Researcher: The target is NT5C, a 5' nucleotidase from Bacteroidales. Its site mixes acidic and basic loop residues with aromatic and aliphatic ones, so a binder has to cover nonpolar surface while compensating polar groups for the water they lose. How does a 91-residue helical minibinder cope with that?

Target sequence: MMKVIFLDFDGVMDTAYYDHVLAKEGKPGNDEYGCVFDPNCIKNLKHIIDETGADIVVSSSWKYLMSYQDFLNMWKDRGLPGFVTDVTPEPPNRRNRGDEIDAWIEECRTECLYIIIDDLEANNFNEHQIPRLLIVNPFVGLDEDIAEKAIALLNSPENQRLSMQKENCFGWRSDNSCHEDFCFSNSNV

Starting binder: SERREKMEEIIRLMMEFLERIVADNPELRSLSNEELEEYLNKKAVEMVDEAYAQVEMEEEDREEDKAYSRAVGKEFVQDIIRKMRLQQQFQ

Backbone model:
Amino acid sequence: MMKVIFLDFDGVMDTAYYDHVLAKEGKPGNDEYGCVFDPNCIKNLKHIIDETGADIVVSSSWKYLMSYQDFLNMWKDRGLPGFVTDVTPEPPNRRNRGDEIDAWIEECRTECLYIIIDDLEANNFNEHQIPRLLIVNPFVGLDEDIAEKAIALLNSPENQRLSMQKENCFGWRSDNSCHEDFCFSNSNV
Amino acid sequence: SERREKMEEIIRLMMEFLERIVADNPELRSLSNEELEEYLNKKAVEMVDEAYAQVEMEEEDREEDKAYSRAVGKEFVQDIIRKMRLQQQFQ
């Protein structure tokens, strides 16, 4: 069973609180990749990954600024926890961020148990995603409370049970293809 | 695809444009959230529409990609405003 965190960055990993701390200390709020992440959010992300083994799929507008390889470089250079395995795709007729997440899940073909950590309001996501959505306060971002909820959702037998039916989807076997436009969401293009 | 790469480029330019507007015009902080959202969304739509007008592509595809870019812009404007207001509260 694959466990996935759809991870936003602005307001989730970089926070208004830490921006304020850096400003008071006279330190830059950005590096070559963008806003510096809040150390407390990094600690809490590590805690989630240590307790769940979840992979990270980037679900952030930063994907329009940075390539998948740039995210890998950032994770390494900043010493960030876990592993970024993918970035959400850009499906046709996209209405909201939830459609990007749905497109990833459809293309995955592997049953996954997932959560969404984001600071956007619930109306930017789809109805079936709401039980898996953790909306953060962008002042503090991914705090201890959100981390505990994430762990509970990713390790819950109920969540694992809900995701198991996708493993036997006949659609991918009869089709034997992903449309190339959707299968190559992460690449050195 | 070449089409997707063009859309990503336009979205990137739109996002950079909006951030520059906010950085260069601190007086925007005095607008209400409603006024600021309207202003920034208008700027995003104008930039996106002008960019796509210069691209050689099928009109149906153009309309789809413009709608996509505008939807991303609308979400990004919300993020810009929320960040600005939080910074104002604590500075």

Modeller: Every structure and binding effect here comes from computed models of the complex and their interfaces, with nothing measured. Each trial alters the current lead, the best design so far, and is compared with it.

Researcher: The first trial pairs D79→K with L86→M in binder helix 4. D79 lies near the target's D119, and L86 rests against its A16, P138 and F139. What happens?

Modeller: Predicted affinity rises sharply, and this becomes the current lead. K79 forms salt bridges with target D8, D118 and D119, hydrogen bonds to the D10 backbone and touches L120, though it also nears the positive R97. M86 keeps leucine's partners. Turning repulsion into attraction is the likeliest explanation, but neither substitution is tested alone.

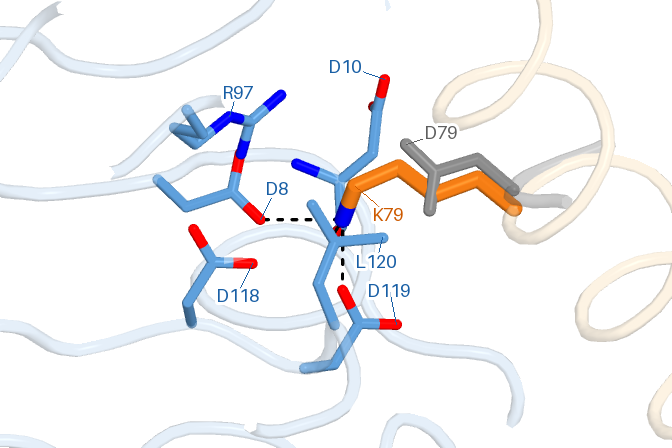
D79→K beside target D8, D10, R97, D118, D119 and L120, with the old side chain gray, the new one orange and target residues blue. In every panel, a dashed line is a polar contact in that particular model; only those that persist from model to model count as bonds in the text.

Researcher: Next door, binder Q78 touches target L120 and hydrogen bonds to N124. What does Q78→M do?

Modeller: It is predicted to weaken binding greatly, so Q78 stays. The variant cannot be placed reliably on the target. Methionine lacks glutamine's amide, which suggests that the bond to N124 matters.

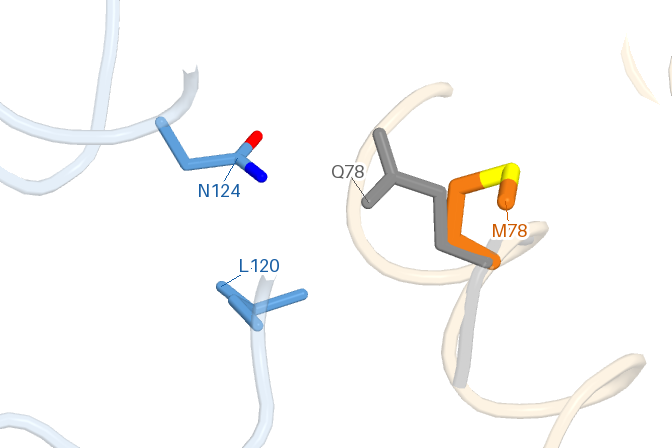
Q78→M laid onto the earlier design's pose, with target L120 and N124.

Researcher: What about Q89→S, near the end of helix 4, where glutamine only grazes target F139?

Modeller: Predicted affinity is about the same, and the substitution is not kept. Serine makes no lasting contact, and there was probably little to lose.

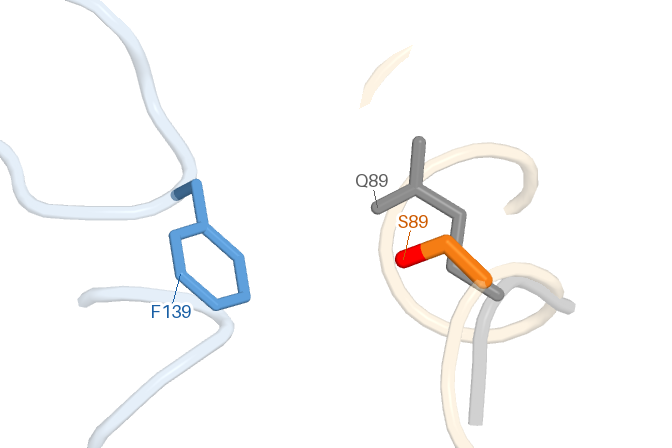
Q89→S with target F139.

Researcher: Binder Y68, in helix 4, hydrogen bonds to target Y64 and E100 and lies against Y64, E90 and R94. How does Y68→F fare?

Modeller: It underperforms in silico, so tyrosine remains. Phenylalanine still meets target Y64, E90 and R94 and adds P91, but the hydrogen bonds are gone. Ring contact apparently cannot make up for the missing hydroxyl.

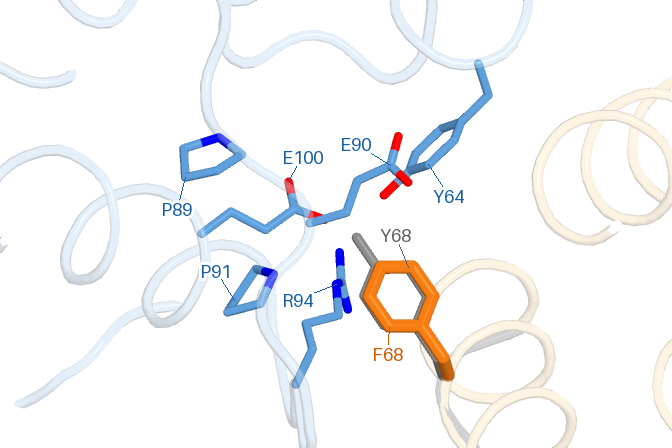
Y68→F among target Y64, E90, P91, R94 and E100.

Researcher: In the same helix, F76 just brushes target S61. What follows from F76→N?

Modeller: Predicted affinity falls steeply, and the current lead stands. No dependable arrangement of the complex emerges, which so slight a contact does not explain. The ring may support the binder's own fold in a way that a small polar side chain cannot.

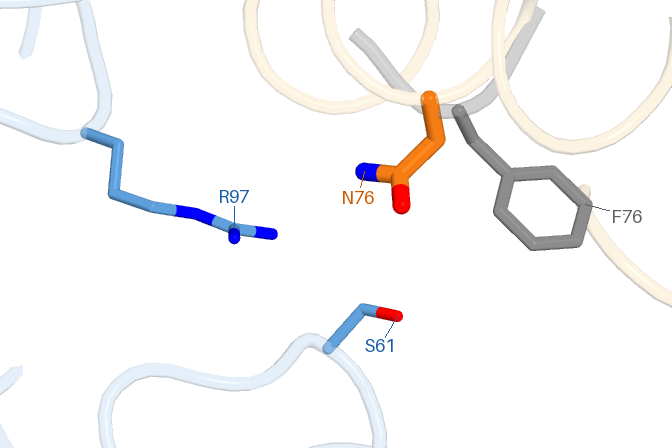
F76→N overlaid on the earlier design's pose, with target S61 and R97.

Researcher: In the current lead, R82 of helix 4 forms salt bridges with target D119 and E121 and hydrogen bonds to the D119 backbone. And R82→K?

Modeller: That variant outperforms the current lead in silico and replaces it. Lysine keeps the backbone hydrogen bond but loses the salt bridges, so the contacts do not account for the gain. Perhaps its smaller charged group fits more easily beside this loop.

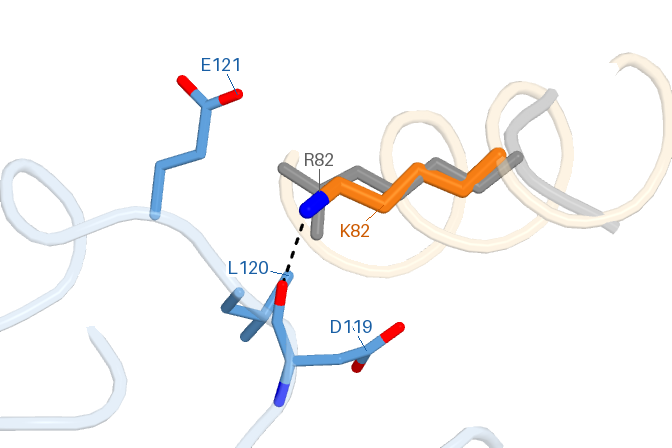
R82→K with target D119, L120 and E121.

Researcher: Y68→F comes up again, now alongside K82. The binder's tyrosine still bonds to target Y64 and E100 and contacts Y64, E90 and R94. What is the result here?

Modeller: It is again expected to hurt and is set aside. The ring keeps its neighbours without the hydrogen bonds. Elsewhere, binder K79 gains packing against target D119, while binder R4 loses its packing against target E90. A loss in both backgrounds supports a role for the hydroxyl.

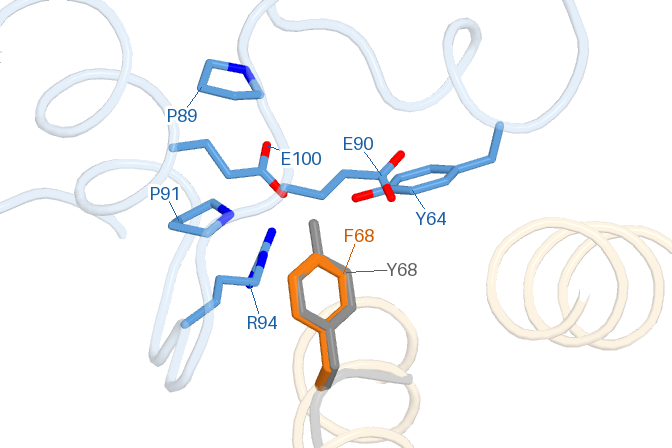
Y68→F with target Y64, E90, R94 and E100 around it.

Researcher: Another trial combines A53→E and F90→L. Binder A53, in helix 3, has no persistent target contact, while F90, in helix 4, touches target A16, H20 and F139. How does the pair do?

Modeller: The two designs are roughly level in silico, and neither substitution is carried forward. E53 finds no steady partner either, and L90 retains target H20 and F139 while losing A16. A smaller hydrophobic group seems adequate here.

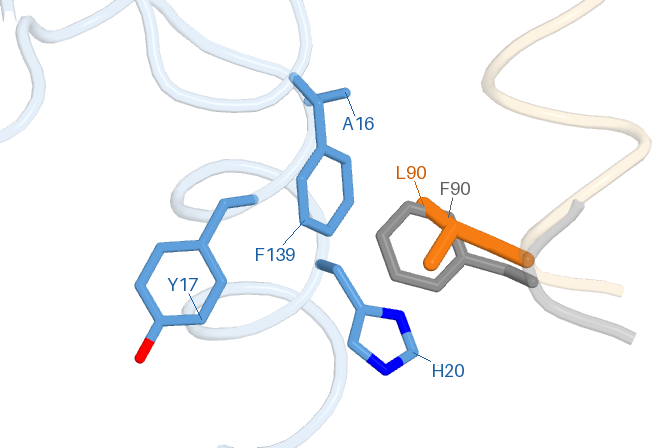
F90→L with target A16, Y17, H20 and F139.

Researcher: Over in helix 1, binder M15 sits against target S61 and L65. What is predicted for M15→V?

Modeller: A large fall in predicted affinity, so methionine stays. The models give no trustworthy placement to inspect. Valine is shorter and branched near the backbone, so it may fail to reach L65, and it generally suits helices less well.

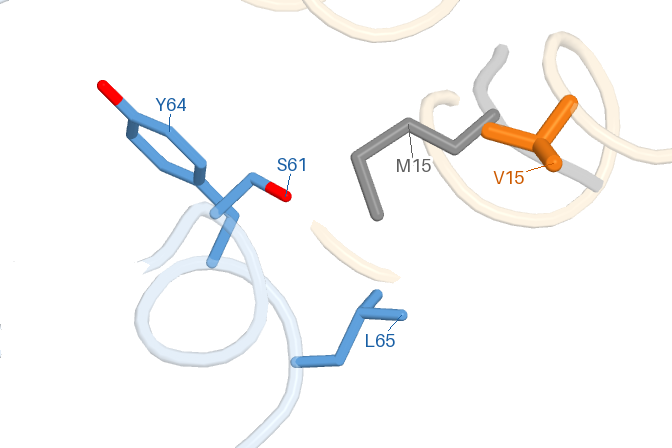
M15→V with target S61, Y64 and L65.

Researcher: A turn away, binder I11 contacts target Y64. How about I11→Y?

Modeller: It underperforms badly in silico and is dropped. The bound position becomes uncertain. One plausible reading is that a long, rigid ring with a polar tip does not fit the space isoleucine fills.

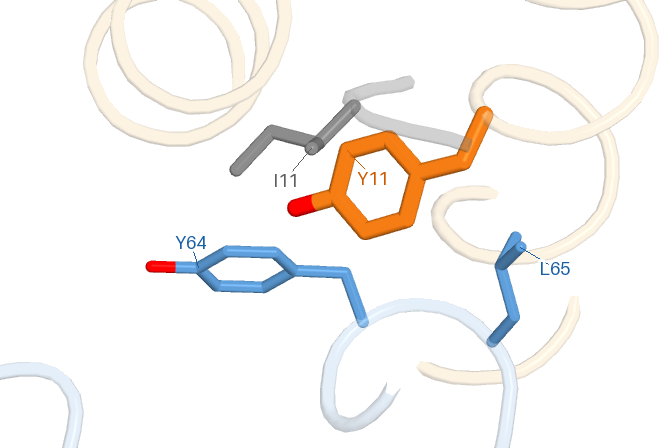
I11→Y with target Y64 and L65.

Researcher: From helix 4, binder V72 touches target Y64 and R94. What does V72→K bring?

Modeller: It is expected to hurt severely, and valine is retained. No convincing complex is modelled. Lysine would probably put a positive charge beside target R94 while disrupting a compact nonpolar contact with Y64.

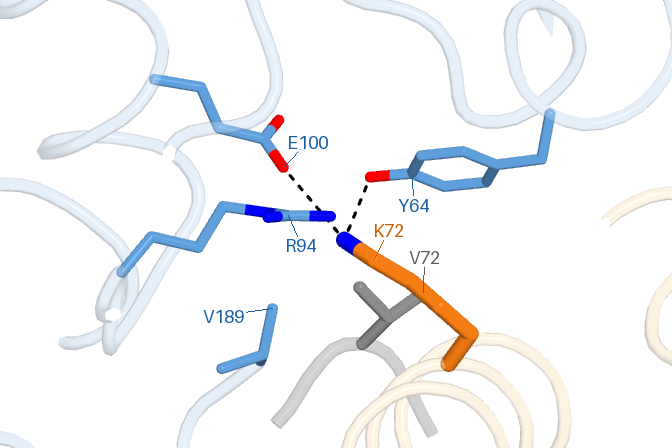
V72→K with target Y64, R94, E100 and V189.

Researcher: Consider Q78→F together with K82→G, both in helix 4. Q78 meets target L120 and bonds to N124, and K82 bonds to the target's D119 backbone. Where does that land?

Modeller: Far below the current lead in predicted affinity, so neither is kept. The binder has no reliable bound position. Both substitutions remove hydrogen-bonding side chains, and glycine can loosen a helix. Their effects cannot be separated, although the result agrees with Q78→M.

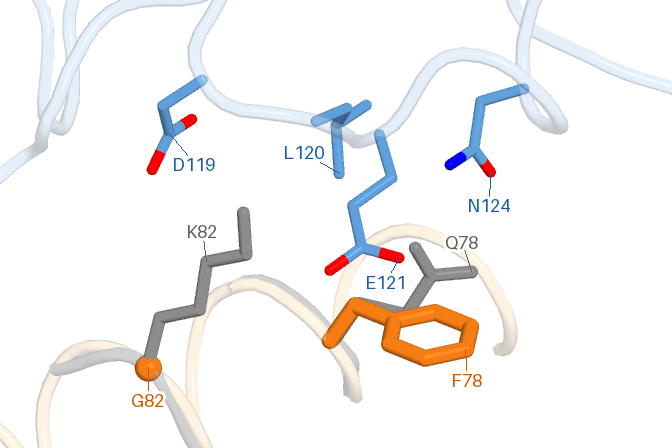
Q78→F and K82→G laid onto the earlier design's pose, with target D119, L120, E121 and N124.

Researcher: Back in helix 1, where I11 leans on target Y64, what about I11→F?

Modeller: Predicted affinity falls, less steeply than with tyrosine, and isoleucine stays. F11 still touches Y64, but other contacts shift. Binder R4 and E8 leave target E90, with R4 bonding to the target's Y64 backbone and E8 meeting its L65. Binder E75 gains a salt bridge to target R97. An aromatic ring may be bulky enough to displace helix 1, with tyrosine's hydroxyl adding to the strain.

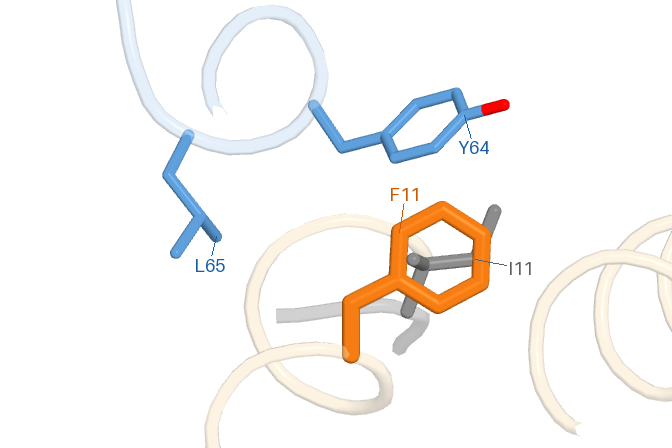
I11→F with target Y64 and L65.

Researcher: Y68→M replaces the helix 4 tyrosine that bonds to target Y64 and E100 and nestles against Y64, E90 and R94. How does it compare?

Modeller: It is predicted to weaken binding substantially and is not adopted. Methionine touches target E90 and R94 but loses the hydrogen bonds and the Y64 contact. Binder R4 and E8 also stop packing against E90. Since phenylalanine costs less, both ring and hydroxyl appear to contribute.

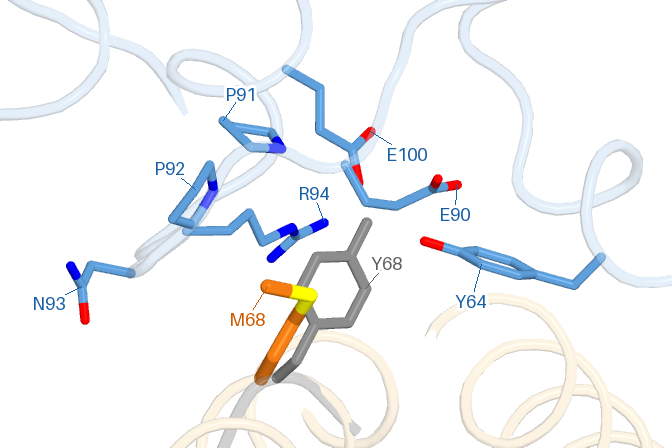
Y68→M among target Y64, E90, P91, P92, N93, R94 and E100.

Researcher: In helix 1, binder E8 lies against target E90, which carries the same charge. What comes of E8→H?

Modeller: It is predicted to strengthen binding, and the variant becomes the current lead. H8 hydrogen bonds to target E90 and contacts both E90 and Y64, while binder M15 loses touch with target S61. The benefit probably comes from exchanging a repelling carboxylate for a ring that can donate a hydrogen bond.

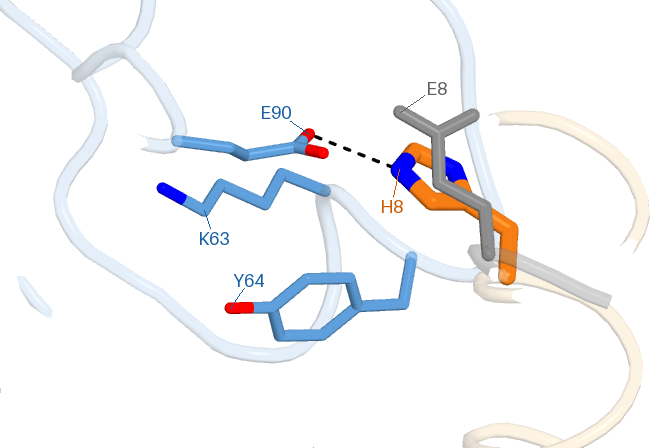
E8→H with target K63, Y64 and E90.

Researcher: What does F90→L do alone, given that this helix 4 ring covers target A16, H20 and F139?

Modeller: It leaves predicted affinity essentially unchanged, and F90 remains. Leucine again holds H20 and F139 without A16, suggesting that this particular contact with A16 adds little.

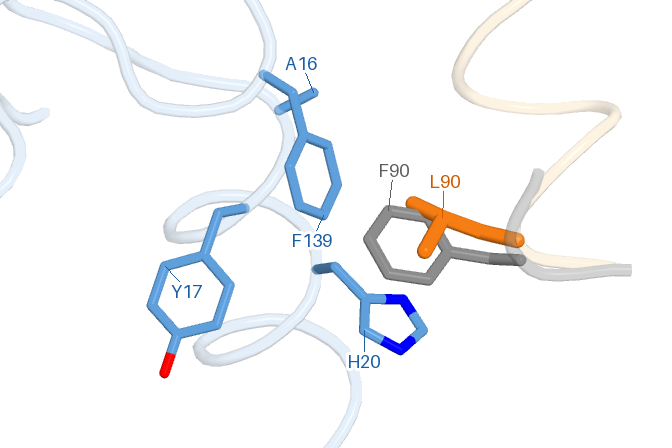
F90→L beside target A16, Y17, H20 and F139.

Researcher: Now take H8→V with E75→Y. Binder H8 touches target Y64 and bonds to E90. Binder E75, in helix 4, forms a salt bridge with target R94, bonds to the R97 backbone and contacts N96, R97 and L120. What is the outcome?

Modeller: The pair underperforms by a wide margin in silico and is discarded. No credible bound arrangement results. Valine cannot supply histidine's hydrogen bond, and tyrosine lacks the charge that pairs with R94, so either or both could be responsible.

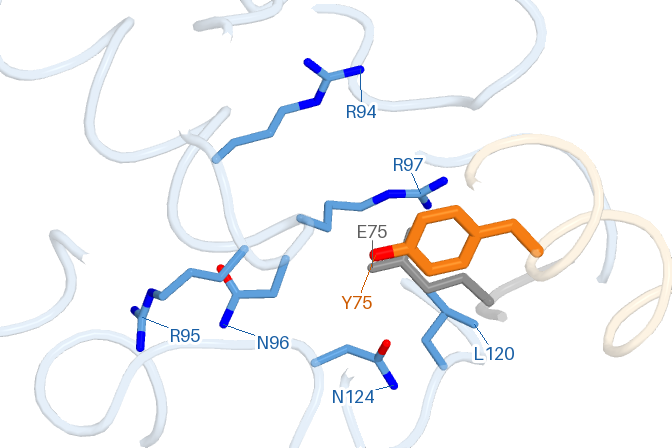
E75→Y with target R94, R95, N96, R97, L120 and N124.

Researcher: Which design ranks highest overall?

Modeller: The one carrying E8→H, D79→K, R82→K and L86→M. It far outperforms the starting binder in silico, and its interface is predicted with confidence.

Its sequence is: SERREKMHEIIRLMMEFLERIVADNPELRSLSNEELEEYLNKKAVEMVDEAYAQVEMEEEDREEDKAYSRAVGKEFVQKIIKKMRMQQQFQ

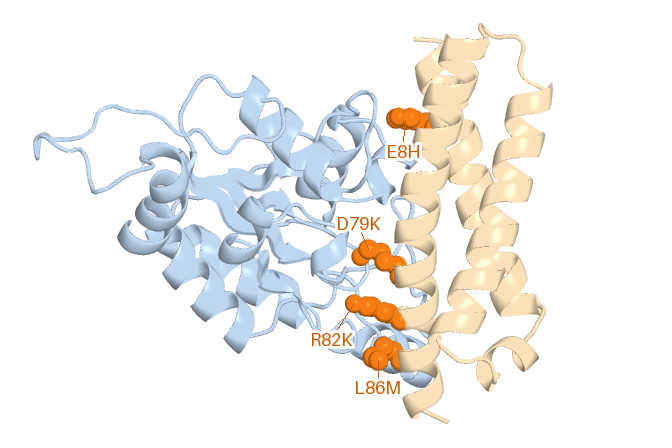
The whole final complex, with the target pale blue, the binder pale orange and side chains that differ from the start as orange spheres.

Researcher: So what does this target want from a binder?

Modeller: The predictions favor charges matched to their immediate surroundings along helix 4. Binder K79 faces the target's acidic D8, D118 and D119, while binder E75 pairs with target R94, though neither position is varied alone. At binder position 82, lysine is preferred to arginine beside the target's D119 backbone, and position 78 favors glutamine's amide for target N124.

Around target Y64 and L65, the models favor a close fit: tyrosine at binder position 68, aliphatic I11 and V72, the longer M15, and histidine at 8 to bond with target E90. Binder F76 is worth keeping despite its slight contact. Hydrophobic side chains at binder positions 86 and 90 cover the patch around target F139, with leucine about as good as phenylalanine at 90, while positions 53 and 89 tolerate the substitutions tried.

The predictions argue against acids facing target E90 or D119, lysine at binder position 72, aromatic rings at 11, a short branched residue at 15, and the loss of hydrogen-bonding groups at 68 or 78.